The surface this binder covered was a mostly helical patch on a type III secretion system chaperone from Hydrogenophaga, where leucines, alanines and aromatic side chains lay among a few charged residues. The binder was a helical miniprotein of 83 residues. Every structure and verdict below came from computer prediction, and nothing was measured.

Target sequence: MVSIPMHALNDASDARRLITQAGQRLAQITGITEVDDGSWCIDFDGGDGFAAEWSPGGSRLVLTADLGLPTPEGELSALNLALSYNALWREIGDLRIARDGDEGELMLIGELGPEDSEPETFNAALLHFVALRRWWADAIARAASANPAPPAPPGVMFERI

Starting binder: MTEKQRELVREILKEVDKIAKETGSEEAIELKAIVIIVLASASEEELEELLEKLKKAREGGEEDLKEVIDFAIEFFESLLSSQ

The predicted pose of the binder on its target:
Amino acid sequence: MVSIPMHALNDASDARRLITQAGQRLAQITGITEVDDGSWCIDFDGGDGFAAEWSPGGSRLVLTADLGLPTPEGELSALNLALSYNALWREIGDLRIARDGDEGELMLIGELGPEDSEPETFNAALLHFVALRRWWADAIARAASANPAPPAPPGVMFERI
Amino acid sequence: MTEKQRELVREILKEVDKIAKETGSEEAIELKAIVIIVLASASEEELEELLEKLKKAREGGEEDLKEVIDFAIEFFESLLSSQ
């Protein structure tokens, strides 16, 4: 009796299996390092890459990539662009841009779950994530060069009555 | 970008996403990412970069992707000239 393969993404062992097959099938992946049980660094051609971590509490594989530190001149533009992106929830699903604290780099965050357990779907999600990371890093750099004069803060210092 | 133009970008995105899911095409997956960023921001620089990628991708892929690419090129060139 030939057993039917089951595709699942419910724990770190499932995630390891899917990440391993992605590295075998995607020529764009140049390296995979399991840093800890349930944490990986995934390297892509061109020196790009991202981290993957199994979230035991959420039953999700969480992808994270640094997008760069905005300059003071481009900071407002970069943050507004990131918020505009996050407003596209219908199009981006579980993807989002966040900041690591008040002064940290911007980060791209994605989540994969059981709905992504089919290998072709999983692999496409990894390729999509790295493509978005590349474009977002570039978009943040362009925001800095395009907007040299930030707006002045509102001057309502005496109007408290 | 107007709401009608935004709706057309969403239609382009739907077609690219369909092709990416059906074929696993690397070009369609990358195009999907670019179109989403255009939807978030219609900056002239992003539109110019997208057009370069579209023209390059036009030469390689499936016939269905070529039709979507041709429509997208015409539309985005129109956006640039109206800017």
């Amino acid at each position: 009796m030939v057993s039917i393969p089951m595709h699942a993404l419910n724990d770190a062992s499932d995630a390891r299996r899917l990440i391993t097959q992605a590295g075998q099938r995607l020529a764009q992946i140049t390296g995979i390092t399991e840093v800890d049980d349930g944490s990986w660094c995934i390297d892509f051609d061109g020196g790009d890459g991202f981290a993957a971590e199994w979230s035991p509490g959420g039953s999700r594989l969480v992808l994270t990539a640094d997008l760069g530190l905005p300059t003071p001149e481009g900071e407002l533009s970069a943050l507004n662009l990131a918020l505009s992106y996050n407003a596209l929830w219908r199009e981006i699903g579980d993807l989002r841009i966040a900041r690591d604290g008040d002064e940290g780099e911007l980060m791209l965050i994605g989540e994969l779950g059981p709905e992504d357990s089919e290998p072709e779907t999983f692999n496409a999600a990894l390729l999509h994530f790295v493509a978005l990371r590349r474009w977002w890093a570039d978009a943040i750099a362009r925001a800095a060069s395009a907007n040299p004069a930030p707006p002045a803060p509102p001057g309502v210092m005496f109007e408290r009555i | 970008m107007t709401e009608k133009q935004r709706e057309l970008v969403r239609e382009i995105l739907k077609e690219v996403d369909k092709i990416a899911k059906e074929t696993g095409s690397e070009e369609a997956i990358e195009l999907k990412a670019i179109v989403i960023i255009v939807l978030a921001s219609a900056s002239e620089e992003e539109l110019e970069e997208l057009l370069e990628k579209l023209k390059k991708a036009r030469e390689g892929g499936e016939e269905d992707l070529k039709e979507v690419i041709d429509f997208a090129i015409e539309f985005f060139e129109s956006l640039l000239s109206s800017q």

At the outset, the binder's second helix lay across the patch, touching target residues that included Tyr85, Leu127, His128, Trp135 and Trp136. Its first helix reached the target's Glu91, and its third met Trp135 and Arg142. Each new design was built from the best one so far, the incumbent, and compared with it. Replacements are always in the binder.

The first design changed isoleucine 29 to alanine in the second helix, where the isoleucine had rested against the target's Ala124, Leu127 and His128. It ranked higher and became the incumbent. Alanine kept only Leu127, and the binder shifted: its Met1 and Val9 reached the target's Leu88 and Glu91, and its Arg6 approached the like-charged Arg90, while its Leu39 and Glu46 lost contacts. The smaller side chain probably allowed a better overall seating.

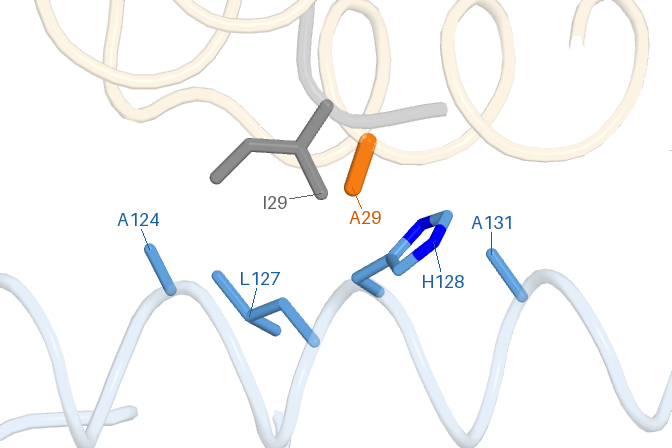
Isoleucine 29 to alanine near Ala124, Leu127 and His128, with the old side chain gray, the new one orange and target residues blue. Only one of the repeated predictions is pictured each time, with dashes for its possible hydrogen bonds; the text follows the consensus of the predictions, so the two can differ.

Next came valine 9 to asparagine and isoleucine 37 to phenylalanine. The valine had touched the target's Glu91, and the isoleucine had nestled against Leu132, Trp135 and Trp136. The pair was predicted to be strongly deleterious, leaving no reliable bound arrangement. A rigid ring may have crowded the tryptophans, or asparagine may have weakened the first helix, but the effects could not be separated.

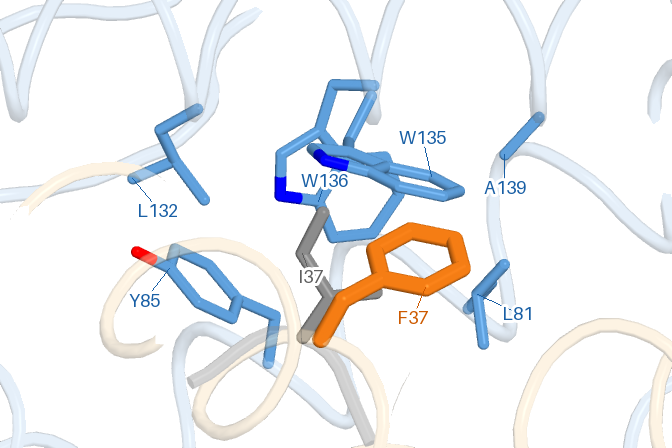
Isoleucine 37 to phenylalanine among the target's Leu132, Trp135 and Trp136.

The third design combined arginine 6 to proline, arginine 10 to leucine and leucine 39 to glycine. Respectively, these had sat near the target's Arg90, formed a salt bridge with Glu91 and grazed Leu88. It ranked far lower, and the binder could not be placed with confidence. Proline and glycine both tend to destabilize helices, and leucine cannot form a salt bridge, so any of the three might have contributed.

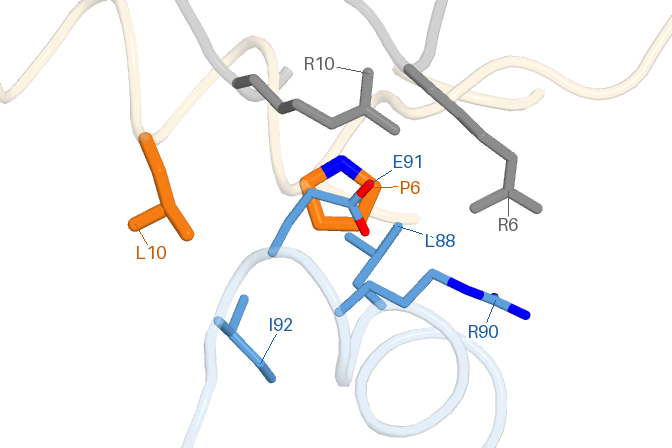
Arginine 6 to proline and arginine 10 to leucine, overlaid on the incumbent's pose near the target's Arg90 and Glu91.

Alanine 29 to isoleucine was then paired with isoleucine 34 to asparagine. The alanine had contacted the target's Leu127, and the isoleucine Trp135. Together they were expected to reduce affinity sharply, and no convincing complex emerged. Since the starting binder had docked with isoleucine at 29, suspicion fell more on the polar asparagine.

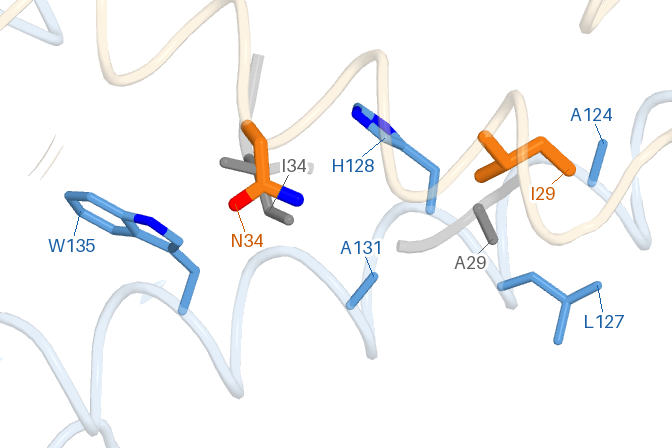
Alanine 29 to isoleucine and isoleucine 34 to asparagine, with the target's Leu127, His128 and Trp135.

The fifth design carried leucine 13 to valine and glutamate 26 to glutamine. The leucine had leaned on the target's Glu91, while the glutamate formed a salt bridge with Arg134 but also lay close to the negative Asp45. This combination was predicted to be beneficial and took over as incumbent. The binder moved, with valine still on Glu91 and glutamine brushing Gln28, Leu127, Val130, Ala131 and Arg134. Relief from charge repulsion may have outweighed the lost salt bridge, though the valine could also have helped.

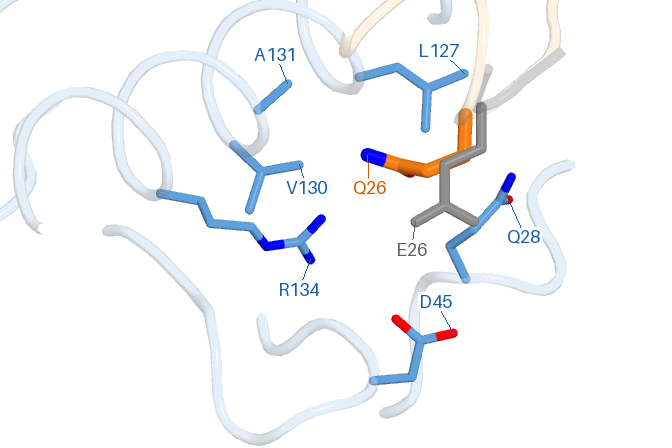
Glutamate 26 to glutamine near the target's Asp45, Leu127 and Arg134.

In the sixth design, isoleucine 34 to asparagine was the only replacement, at a position still in contact with the target's Trp135. It ranked far below the incumbent, with no dependable docking. This replacement was therefore sufficient to disrupt the modelled complex, probably because a polar amide is a poor substitute for hydrocarbon against an indole ring.

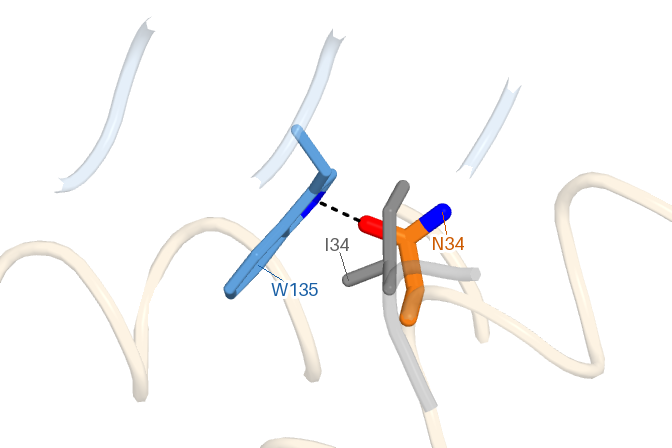
Isoleucine 34 to asparagine beside the target's Trp135.

Isoleucine 36 to glycine removed a second-helix side chain that had pressed against the target's Tyr85 and Ile92. The change was expected to enhance affinity, and it was carried forward. Glycine only skimmed those two residues, and the binder settled into a new position. Glycine usually costs helix stability, so the gain suggested that the isoleucine had been obstructing a better fit.

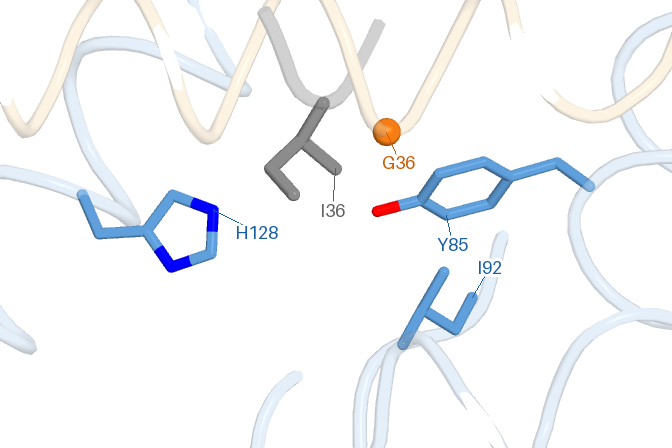
Isoleucine 36 to glycine facing the target's Tyr85 and Ile92.

With Gly36 in place, isoleucine 34 to asparagine was tried again, the isoleucine having stayed against the target's Trp135. The replacement was predicted to be severely deleterious, and once more no trustworthy pose appeared. Reseating the binder had apparently not eased the need for a nonpolar residue here.

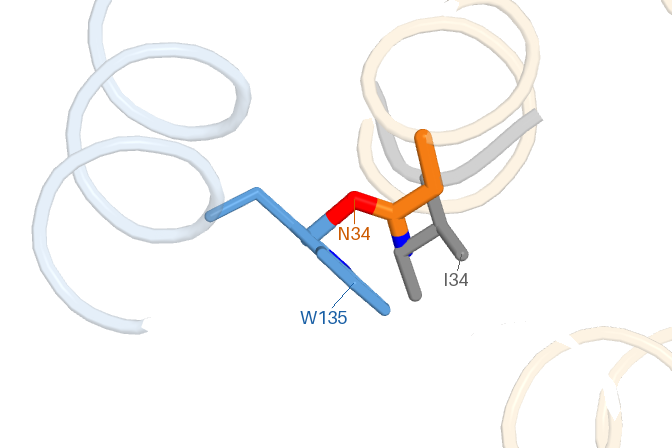
Isoleucine 34 to asparagine in the Gly36 binder, next to the target's Trp135.

The ninth design changed glutamate 27 to valine, at a second-helix position with no consistent target contact. It ranked much lower. Valine found no stable partner either, yet the binder shifted. Its Ile73 and Phe76 left the target's Trp135 and its Val9 left Glu91, while its Arg10 and Leu39 gained contacts with Glu91 and its Lys21 with Thr121. Local contacts did not explain the movement, although valine's weaker preference for helices might have mattered.

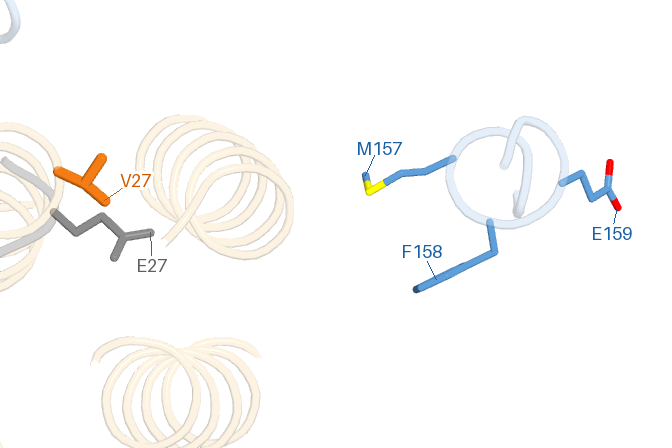
Glutamate 27 to valine, with the target's Met157, Phe158 and Glu159.

Three conservative replacements followed: valine 9 to isoleucine, aspartate 17 to asparagine and glutamate 30 to aspartate. The valine had touched the target's Glu91, the aspartate had no regular partner, and the glutamate had hydrogen-bonded to Trp135. The trio ranked higher and became the new incumbent. Ile9 stayed on Glu91, Asn17 remained without a partner, and Asp30 kept the hydrogen bond, while the binder's Ile37 lost touch with Leu132. These contacts offered no clear explanation, and no single replacement could be credited.

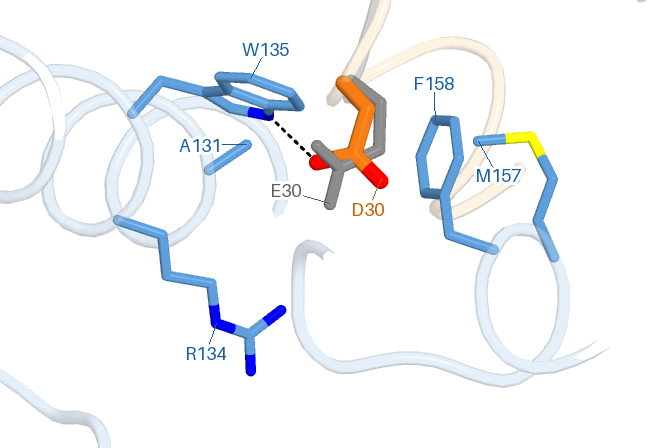
Glutamate 30 to aspartate near the target's Arg134 and Trp135.

In the fourth helix, leucine 79 to arginine was combined with serine 81 to threonine. The leucine had lightly touched the target's Leu81, and the serine had made no lasting contact. The pair was expected to reduce affinity. In a shifted pose, arginine just reached the target's Ser77 and Glu159, and threonine just reached Arg142. Such glancing contacts perhaps failed to repay the loss of a hydrophobic side chain.

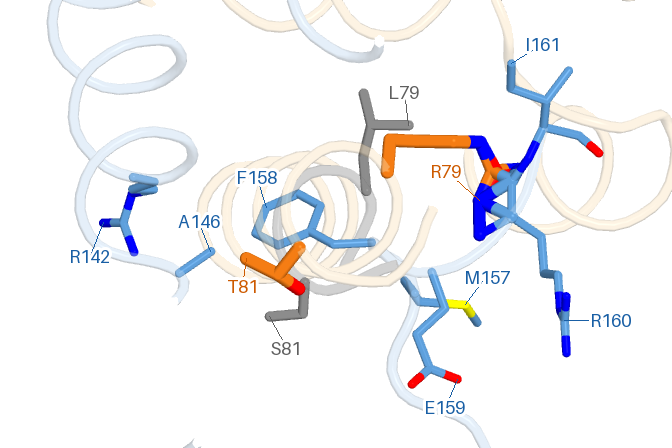
Leucine 79 to arginine and serine 81 to threonine, with the target's Arg142 and Glu159.

The twelfth design made one replacement, alanine 29 to threonine, opposite the target's Leu127. It was predicted to be highly deleterious, and no credible binding mode remained. Both threonine and the original isoleucine branch close to the backbone, which may suit this spot poorly. Bulk alone seemed insufficient as an explanation, since the larger isoleucine had docked in the starting binder. Threonine's hydroxyl, or the binder's altered seating, may have added to the penalty.

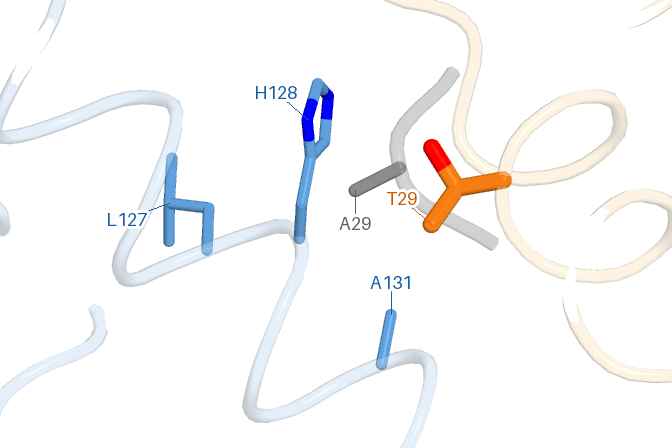
Alanine 29 to threonine beside the target's Leu127, His128 and Ala131.

Aspartate 30 to tryptophan came together with phenylalanine 76 to histidine. The aspartate had hydrogen-bonded to the target's Trp135, and the phenylalanine had lain against Trp135 and Ala139. This design ranked far lower. The new tryptophan met the target's Pro153, Pro154 and Met157, histidine kept the phenylalanine's partners, and the displaced binder picked up contacts with Gln28, Tyr85 and His128. Those additions apparently could not offset losing the hydrogen bond, placing a more polar ring against Trp135, or both.

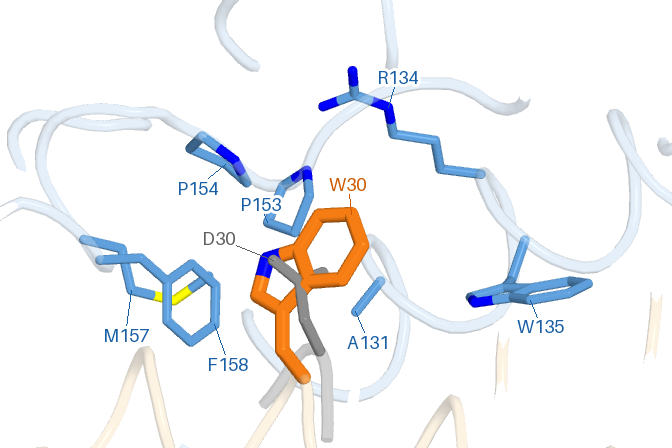
Aspartate 30 to tryptophan, with the target's Trp135, Pro153, Pro154 and Met157.

Another design joined arginine 10 to tryptophan with serine 81 to asparagine. The arginine had lain along the target's Glu91, while the serine had no persistent partner. A large drop in affinity was expected, as the binder no longer docked convincingly. Putting a bulky, uncharged ring beside a glutamate was the more obvious suspect, but it was not tested alone.

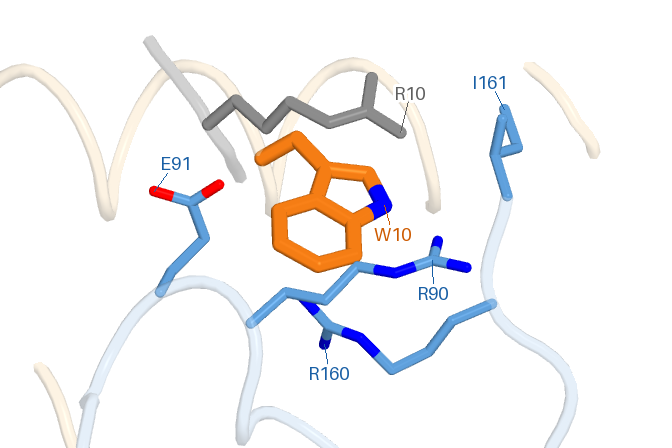
Arginine 10 to tryptophan near the target's Arg90 and Glu91.

Isoleucine 34 to valine shortened the side chain facing the target's Trp135 by one carbon. The change was predicted to be neutral, so the incumbent stayed. Valine preserved the contact, suggesting that asparagine's problem had been polarity more than size.

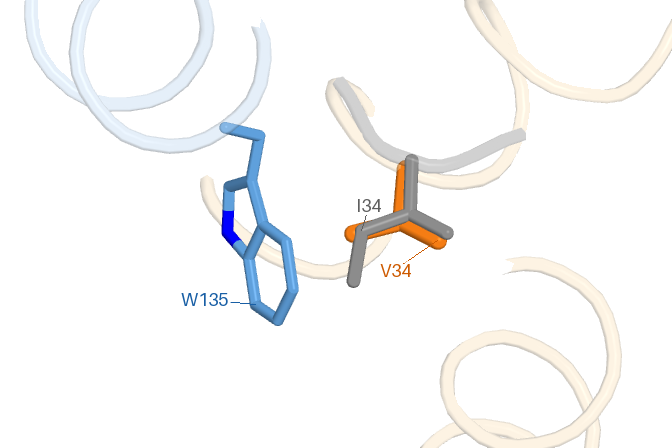
Isoleucine 34 to valine against the target's Trp135.

The sixteenth design paired arginine 10 to lysine with isoleucine 34 to leucine, at positions touching the target's Glu91 and Trp135, respectively. It ranked about level with the incumbent and was not adopted. Both contacts survived, consistent with a positive charge at 10 and an aliphatic group at 34 mattering more than exact shape.

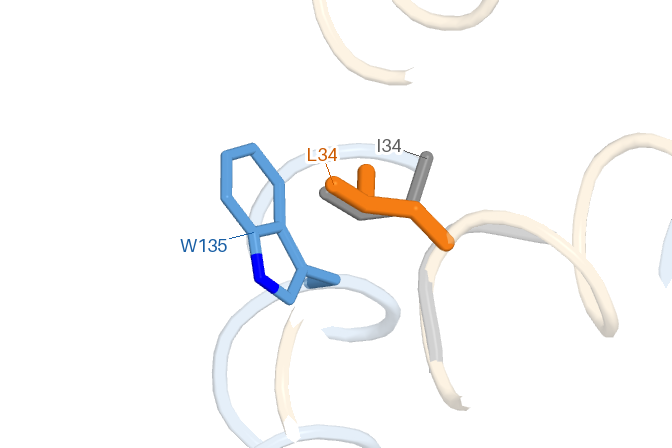
Isoleucine 34 to leucine alongside the target's Trp135.

The best design overall was thus the tenth, which ranked far above the start and had a confidently predicted interface. It differed from the start at Ile9, Val13, Asn17, Gln26, Ala29, Asp30 and Gly36.

Final binder: MTEKQRELIREIVKEVNKIAKETGSQEAADLKAIVGIVLASASEEELEELLEKLKKAREGGEEDLKEVIDFAIEFFESLLSSQ

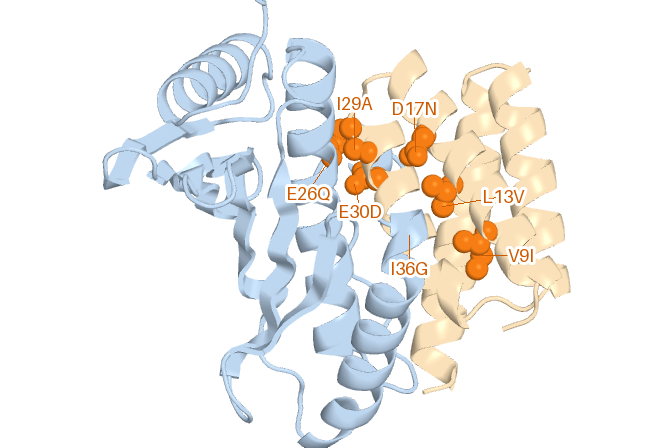
The final complex, with the target pale blue, the binder pale orange and the side chains that differ from the start as orange spheres.

For this target, the predictions favored a hydrophobic cover over Trp135, supplied by the binder's Ile34, Ile37, Ile73 and Phe76, with Asp30 providing a hydrogen bond. Position 34 accepted isoleucine, valine or leucine, but not asparagine. Elsewhere, the binder's Ala33, Ala40 and Leu80 covered the target's Ala131, Leu88 and Ala139, though these positions were never varied. Small residues were preferred along the second helix at 29, where alanine faced Leu127, and at 36, where glycine ranked above isoleucine.

Around the edges, the best models placed aliphatic residues at 9 and 13 and arginine or lysine at 10, all against the target's Glu91, with a neutral glutamine at 26 hydrogen-bonded to the backbone of Leu127. The predictions argued against threonine at 29 and valine at 27, even though the latter made no regular contact. Large aromatics at 10, 30 or 37 also appeared only in much lower-ranked designs, a more tentative warning because each came with another replacement.